# Recognizing an acidic surface on a 4Fe-4S ferredoxin

How does a protein grip a surface where carboxylates and exposed backbone lie among small nonpolar patches? Polar groups need new partners when they lose their water, while nonpolar groups need a close fit. A 4Fe-4S ferredoxin from a Planctomycetota bacterium poses this problem to an antibody Fv. All structures and binding outcomes here are computed, not measured.

Target sequence: MARLIHDEKLCTGCRTCMMVCAVVNQGAANPKKAALRIVPHMPEPRFSAVVCNQCGHCADVCPNDAIEKRDGVYVINADNCTACYSCVDECPQNAIFTHPDMETPIKCVLCGECVQECPRSALSIAD

Starting Fv: VH: EVQLVESGGDLVKPGGSLKLSCAASRFTFSKYAMSWVRQTPDKRLEWVATISNKAKKTYYPDSVKGRFTISRDNAKNTLYLQMSSLRSEDTAMYYCARSDANIMDYWGQGTSVTVSS VL: DVVMTQTPLSLPVSLGDQASISCRSSQSALRKPGDYSLHWYLQKPGQSPKVLMYKASNRASGVSDRFSGSGSGTDFTLKISRVEAEDLGVYFCSQEKGVRTTFGAGTKLELK

Modelled complex:
């Protein structure tokens, strides 16, 4: 099962990944619309990430069957989504996000753009 | 206006089984999740079951899990609740409800289930 | 598990009074600004429950503007500006986490 992997040892906390994710997937230069979050642990020089692990629990809790598995990736079908936010409530990784300007929740679709643009190669996609 | 009509409520002995039906009309049934909610004699409301619009997923509280099975037939616009291993605490008025974004926006008139010796 | 506490359990009123009903949850109902998982239902005598308010402050179709809902986080209030006979009955709040819905115990609005 492919999923996004974050290596804290390489991450500097620059948040380029969040900006790229939001631009590519939402058309907005707004990192609060990204499908991942970089979390600082000050005063430690350590940065963790909140990322979807593609476990599929969001699909299990969707009462409108709006979350589909496509090639091992769970994708929200906006045409079927009613914005009930059950998936946000129940995500074990807390990796499904909301934004005031968006009805549909924001979830990683493994597009890989964050991997390509991380200047420290702190992100990868692994089986 | 949305119409939901429950049926199948009856008097049953403890340990018995009963199947409730809910006939839906005047809306596109297959686009909505559906729920059962019961009202006990003390007038409290308790969510009992939900089924997704395409019937791929079902959801239950611990109080009925393993004993109750929610199902639907989208071709017949009908929702069902199969109840087994019935207990006296299952005595209630059972309502069928339409869920729209987890809001139960329309309710039927209810069907009465009594579990008594 | 969510615990919903409604107060009062019984609210005697005269027609024309203002009425106020409280609902408190053990867990926040906030999803995002303007989107709450808290709803109100009215059950009139001899009838099934009907949705009255959704997402804390939005009136359901056909509900009089005499009804207003407010609150945030864990504390919510339903207000009726001028009680009419058609408003009598039992008011329930609800909250969901995922699809799991919890109802309050109800507030009976009745004539003095």
């Amino acid at each position: 099962m492919a999923r996004l992997i974050h290596d804290e040892k390489l991450c500097t906390g620059c948040r380029t990944c969040m900006m790229v994710c939001a631009v590519v997937n939402q058309g907005a230069a707004n990192p609060k619309k990204a499908a991942l979050r970089i979390v600082p642990h000050m005063p430690e020089p350590r940065f963790s990430a909140v990322v979807c692990n593609q476990c599929g629990h969001c699909a299990d809790v969707c009462p409108n069957d709006a979350i589909e598995k496509r090639d091992g990736v769970y994708v929200i079908n906006a045409d079927n989504c009613t914005a009930c936010y059950s998936c946000v409530d129940e995500c074990p990784q807390n990796a499904i996000f909301t934004h005031p300007d968006m009805e549909t929740p924001i979830k990683c679709v493994l597009c890989g753009e964050c991997v390509q643009e991380c200047p420290r190669s702190a992100l990868s996609i692994a089986d | 206006e949305v119409q939901l009509v429950e049926s199948g409520g009856d008097l049953v002995k403890p340990g018995g089984s009963l199947k409730l039906s809910c006939a839906a009309s005047r809306f596109t049934f297959s686009k909505y999740a559906m729920s059962w909610v019961r009202q006990t004699p003390d007038k409290r409301l308790e969510w009992v079951a939900t089924i997704s619009n395409k019937a791929k997923k079902t959801y239950y509280p611990d109080s009925v899990k393993g004993r109750f099975t929610i199902s639907r037939d989208n071709a017949k616009n009908t929702l069902y609740l199969q109840m087994s291993s019935l207990r006296s605490e299952d005595t209630a008025m059972y309502y069928c409800a339409r869920s729209d974004a987890n809001i139960m926006d329309y309710w039927g008139q209810g069907t009465s289930v009594t579990v008594s010796s | 598990d969510v615990v919903m506490t409604q107060t009062p359990l019984s609210l005697p009123v005269s027609l024309g009074d203002q009425a106020s009903i409280s609902c408190r949850s053990s867990q926040s109902a906030l999803r995002k600004p303007g989107d709450y998982s808290l709803h109100w239902y009215l059950q009139k005598p001899g009838q099934s429950p009907k949705v009255l308010m959704y997402k804390a402050s939005n009136r359901a179709s056909g509900v009089s503007d005499r009804f207003s809902g407010s609150g945030s986080g864990t504390d919510f209030t339903l207000k009726i500006s001028r009680v009419e006979a058609e408003d009598l009955g039992v008011y329930f709040c609800s909250q969901e986490k995922g699809v799991r819905t919890t109802f309050g115990a109800g507030t009976k609005l009745e004539l003095k």

Binder residues are labelled heavy or light and numbered sequentially along each chain. Each mutant is compared with the reference, the best design so far.

## Light Gly98 to Phe

Swap in Phe for light Gly98 and the Fv ends up a far weaker predicted binder. The glycine backbone hydrogen-bonds to target Asp89, whereas the mutant has no reliably modelled placement. The ring probably lacks room, or the loop needs a conformation that glycine adopts more easily. Glycine stays.

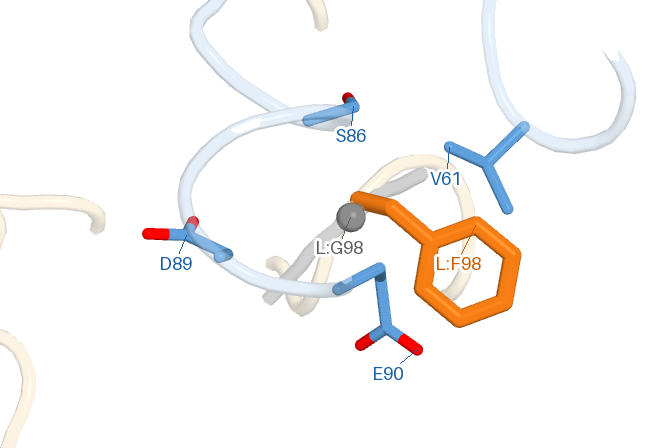
Light Gly98 to Phe near target Ser86 and Asp89, with the old residue gray, the new orange and the target blue. In every panel, a dashed line is a polar contact in that particular model; the text follows the consensus of the predictions, so the two can differ.

## Light Arg100 to Lys

Applied to the reference, light Arg100 to Lys is predicted to be binding-neutral. Neither side chain keeps hold of the target, and the positive charge is conserved. Arginine is retained.

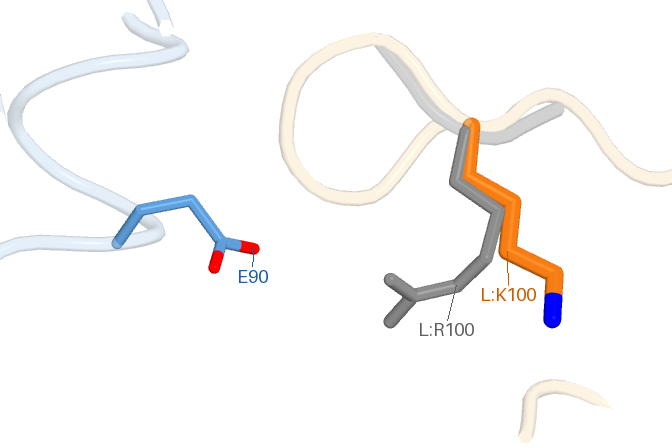
Light Arg100 to Lys, with target Glu90.

## Light Arg31 to Tyr

For the light Arg31 to Tyr mutant, computed binding is far weaker than that of the reference. Arginine hydrogen-bonds to the target's Cys84 backbone, lies against Tyr85 and forms a salt bridge with Asp89. Tyrosine presumably cannot reproduce this combination, and no convincing complex emerges. The mutation is discarded.

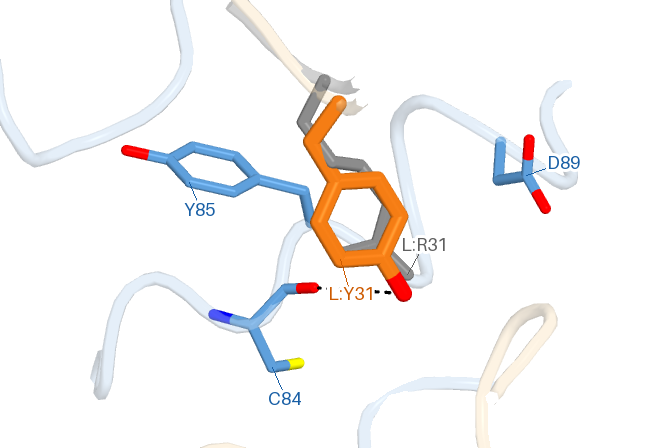
Light Arg31 to Tyr, with target Cys84, Tyr85 and Asp89.

## Heavy Ser99 to Gly

Swap in Gly for heavy Ser99 and predicted binding falls sharply. The serine has no lasting target contact, so contacts do not explain why the mutant's placement becomes uncertain. Glycine may loosen the third heavy-chain binding loop. Serine stays.

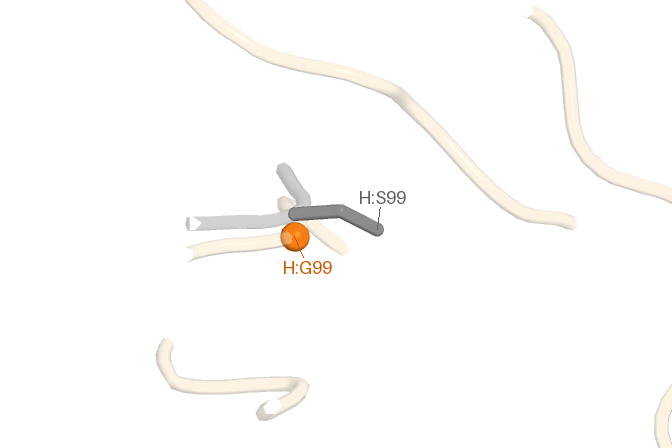
Heavy Ser99 to Gly, with no target residue near enough to draw.

## Light Lys97 to Arg

Applied to the reference, light Lys97 to Arg leaves modelled binding about the same. Both cations only graze target Asp89 and Glu90. Elsewhere, heavy Lys54 stops resting against target Asp65, at no evident cost. The reference stands.

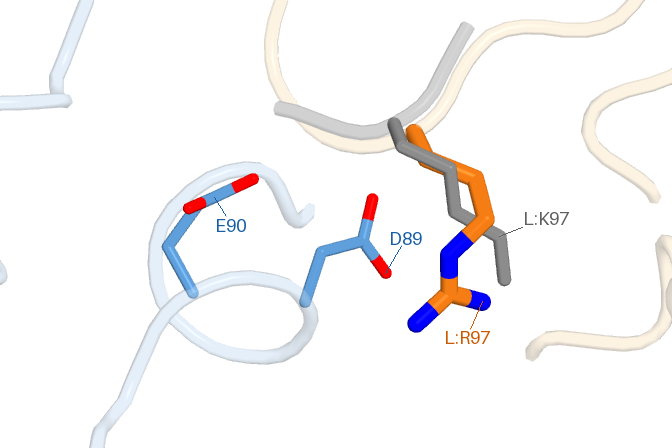
Light Lys97 to Arg, with target Asp89 and Glu90.

## Heavy Lys54 to Tyr and heavy Asp100 to Tyr

For the mutant combining heavy Lys54 to Tyr and heavy Asp100 to Tyr, predicted binding is stronger than that of the reference. Heavy Tyr54 preserves the lysine's backbone hydrogen bond and packing with target Asp65. Heavy Tyr100 leans on target Thr82, where aspartate had no stable partner, and heavy Asn53 gains a hydrogen bond to target Asn64. Either mutation could be responsible, and both are carried forward.

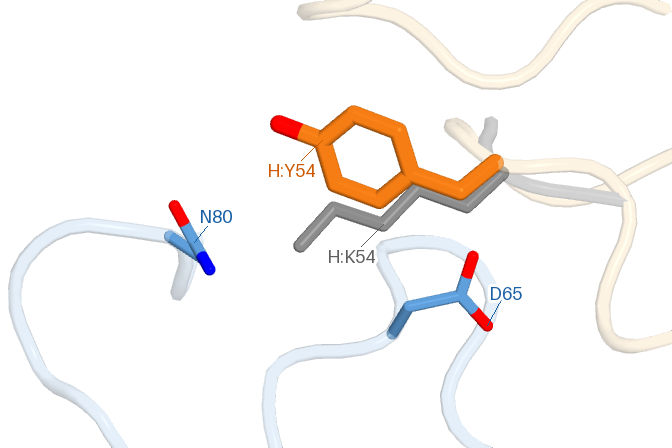
Heavy Lys54 to Tyr, with target Asp65 and Asn80.

## Heavy Ala55 to Val

Swap in Val for heavy Ala55 and the Fv is expected to bind much like the reference. Alanine only brushes target Asp65, while valine adds packing and a backbone hydrogen bond there. However, heavy Asn53 trades hydrogen bonds to target Pro63 and Asn64 for one to Asp65, and heavy Lys56 loses its packing. Gains and losses appear to cancel, and alanine stays.

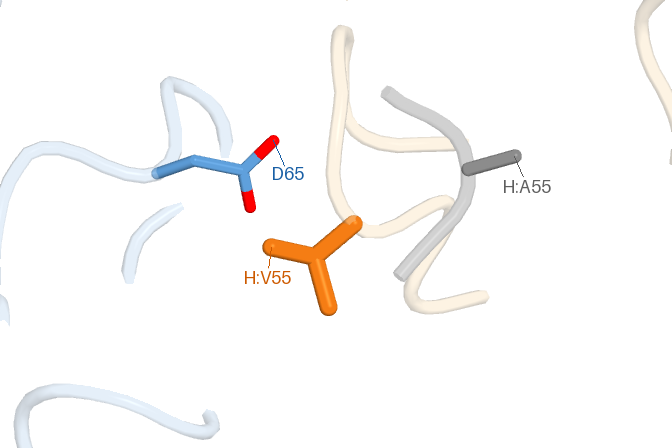
Heavy Ala55 to Val beside target Asp65, with the old binder laid onto the new pose.

## Heavy Tyr100 to Gly

Applied to the reference, heavy Tyr100 to Gly disfavors predicted binding. The contact with target Thr82 disappears, and glycine offers no replacement. Lost packing or a more flexible loop could be the cause. Tyrosine is kept.

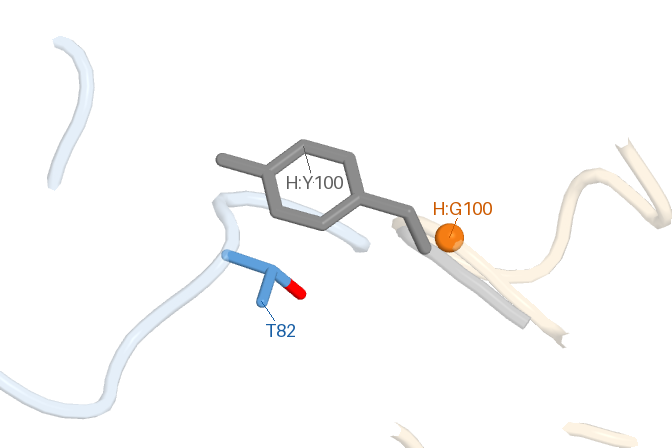
Heavy Tyr100 to Gly, with target Thr82.

## Heavy Tyr59 to Phe

For the heavy Tyr59 to Phe mutant, modelled binding is stronger than that of the reference. Tyrosine hydrogen-bonds to the target backbone at Asp60 and Cys62 and touches Val61. Phenylalanine gives up those bonds and lies against both Val61 and Pro63. The hydroxyl's bonds may not repay the cost of stripping away its water. This mutant becomes the reference.

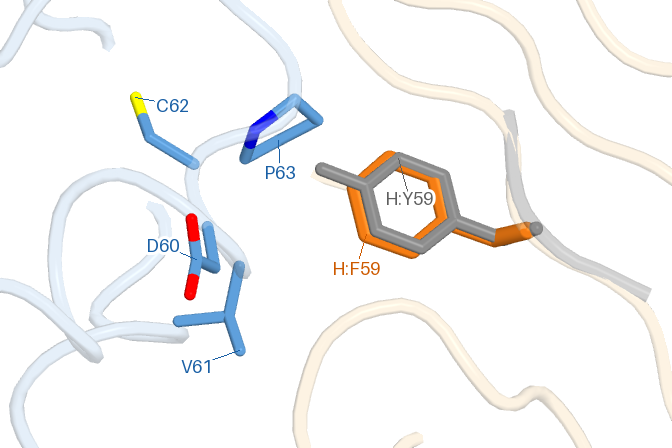
Heavy Tyr59 to Phe, with target Asp60 through Pro63.

## Heavy Ser52 to His

Swap in His for heavy Ser52 and the Fv is predicted to bind far more weakly. Serine fits against target Pro63 and hydrogen-bonds to Asp65. With histidine, no dependable binding geometry is found, suggesting that an imidazole ring is too large here. Serine remains.

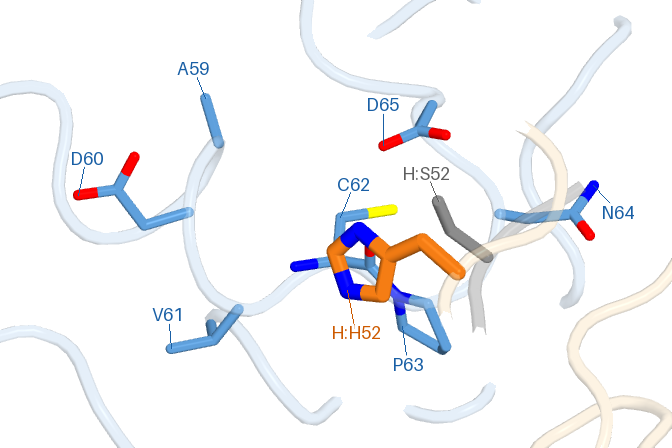
Heavy Ser52 to His, with target Ala59 through Asp65.

## Light Pro33 to Val

Applied to the reference, light Pro33 to Val favors computed binding. Proline has no persistent target contact in the reference, but valine meets target Tyr85, Val88 and Thr98. Neighboring light Lys32 exchanges its hydrogen bond to target Tyr85 for packing on Val88 and a backbone hydrogen bond to Asp89. A branched hydrocarbon plausibly suits this largely nonpolar patch, and removing proline may let the loop resettle. Valine is adopted.

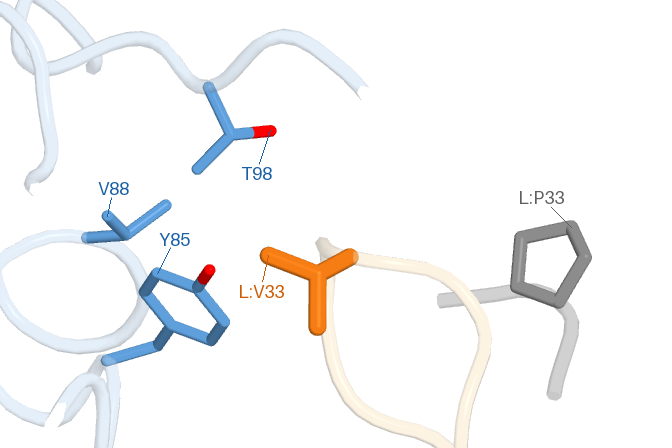
Light Pro33 to Val near target Tyr85, Val88 and Thr98, with the old binder laid onto the new pose.

## Heavy Tyr100 to Asp

For the heavy Tyr100 to Asp mutant, predicted binding is on par with that of the reference. The restored aspartate scarcely reaches target Thr82, so the ring's packing seems dispensable. This points toward flexibility as glycine's problem here, and toward heavy Tyr54 in the earlier paired gain, although the background has since changed. Tyrosine stays.

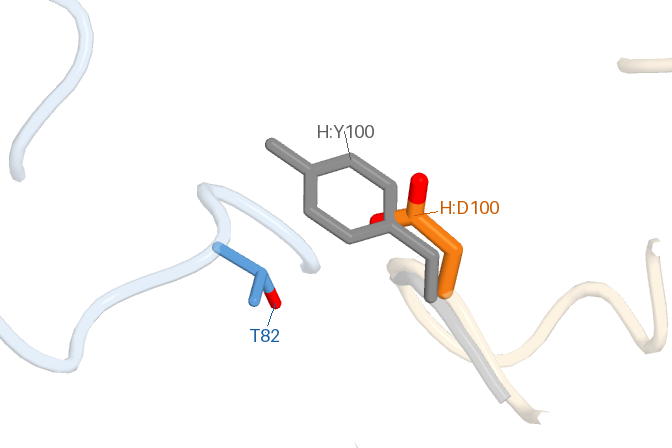
Heavy Tyr100 to Asp, with target Thr82.

## Heavy Lys57 to Thr

Swap in Thr for heavy Lys57 and expected binding hardly changes. Threonine still touches target Asp60 but cannot form lysine's salt bridge, and the bridge from light Arg31 to target Asp89 also lapses. Such ion pairs may gain little over hydration by water. Lysine is retained.

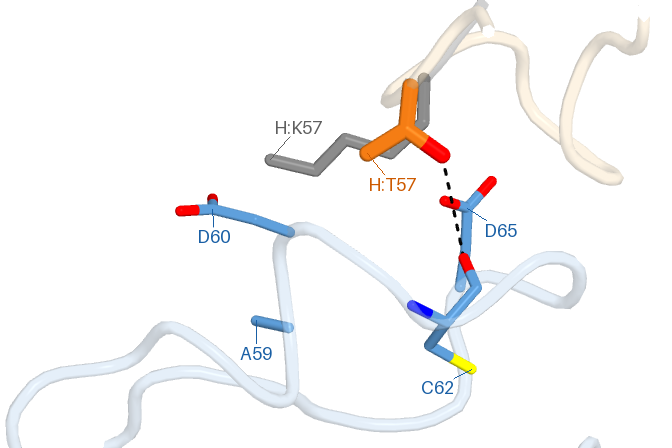
Heavy Lys57 to Thr, with target Ala59, Asp60, Cys62 and Asp65.

## Heavy Ala101 to Lys

Applied to the reference, heavy Ala101 to Lys strengthens predicted binding. Lysine preserves alanine's contact with target Cys84 and adds a hydrogen bond to the Thr82 backbone. Its reach and hydrogen-bonding ability seem to outweigh some packing lost elsewhere. The mutation is carried forward.

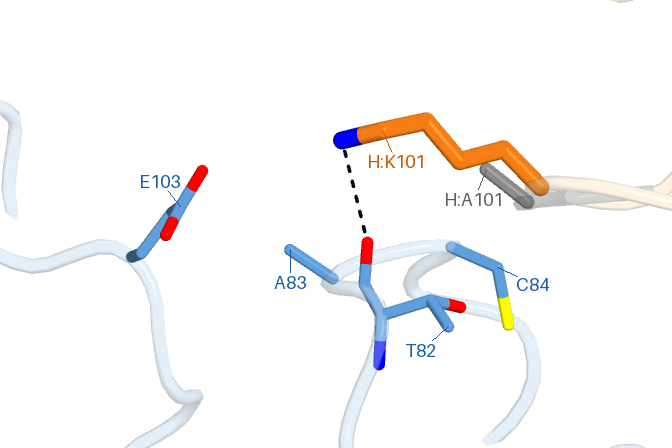
Heavy Ala101 to Lys, with target Thr82, Ala83, Cys84 and Glu103.

## Heavy Asn53 to Pro and heavy Phe59 to His

For the mutant combining heavy Asn53 to Pro and heavy Phe59 to His, computed binding is far weaker than that of the reference. Proline, lacking both a backbone NH and a side-chain amide, still touches target Asn64 but loses asparagine's hydrogen bonds along Pro63 to Asp65. Histidine exchanges packing on target Val61 for a bond to the Asp60 backbone. Heavy Ala33 and Ser52 also lose their packing against target Pro63. The mutations' effects cannot be separated, and neither is kept.

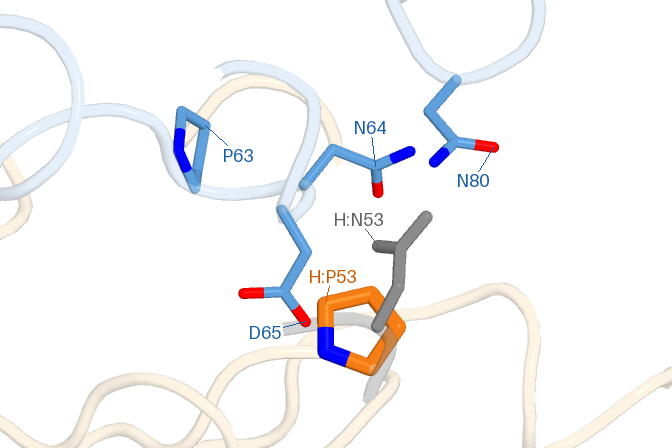
Heavy Asn53 to Pro, with target Pro63, Asn64, Asp65 and Asn80.

## The resulting design

The best design carries heavy Lys54 to Tyr, Tyr59 to Phe, Asp100 to Tyr and Ala101 to Lys, plus light Pro33 to Val. It is predicted to bind far better than the starting Fv, with a confidently modelled interface.

Final Fv: VH: EVQLVESGGDLVKPGGSLKLSCAASRFTFSKYAMSWVRQTPDKRLEWVATISNYAKKTFYPDSVKGRFTISRDNAKNTLYLQMSSLRSEDTAMYYCARSYKNIMDYWGQGTSVTVSS VL: DVVMTQTPLSLPVSLGDQASISCRSSQSALRKVGDYSLHWYLQKPGQSPKVLMYKASNRASGVSDRFSGSGSGTDFTLKISRVEAEDLGVYFCSQEKGVRTTFGAGTKLELK

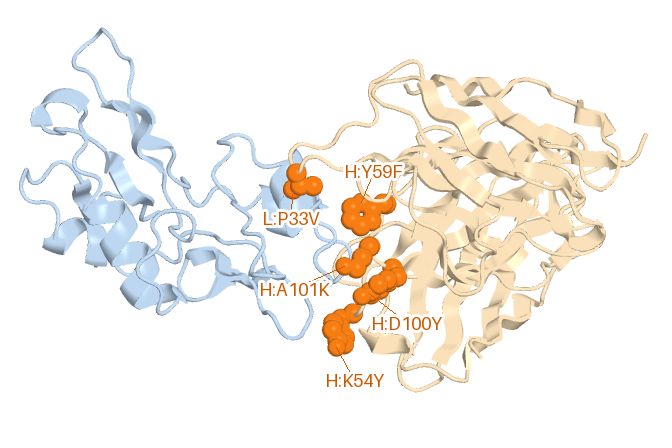
The final complex, with the target pale blue, the binder pale orange and the changed side chains as orange spheres.

## What the target asks of a binder

Along target Asp60 to Asp65, the predictions favor small, polar heavy Ser52, a hydrogen-bonding heavy Asn53 and a nonpolar ring at heavy position 59, with possible help from heavy Tyr54. At target Thr82 and Cys84, they favor a long hydrogen-bond donor, heavy Lys101. Around target Tyr85 to Asp89, they favor branched, nonpolar light Val33 and the combined packing and hydrogen bonding of light Arg31.

Individual salt bridges appear less important than close fit and bonds to the target backbone, though heavy position 59 does better without such bonds. The predictions argue against bulky rings at heavy position 52 and light positions 31 and 98, glycine at heavy positions 99 and 100, and the pairing of heavy Pro53 with heavy His59.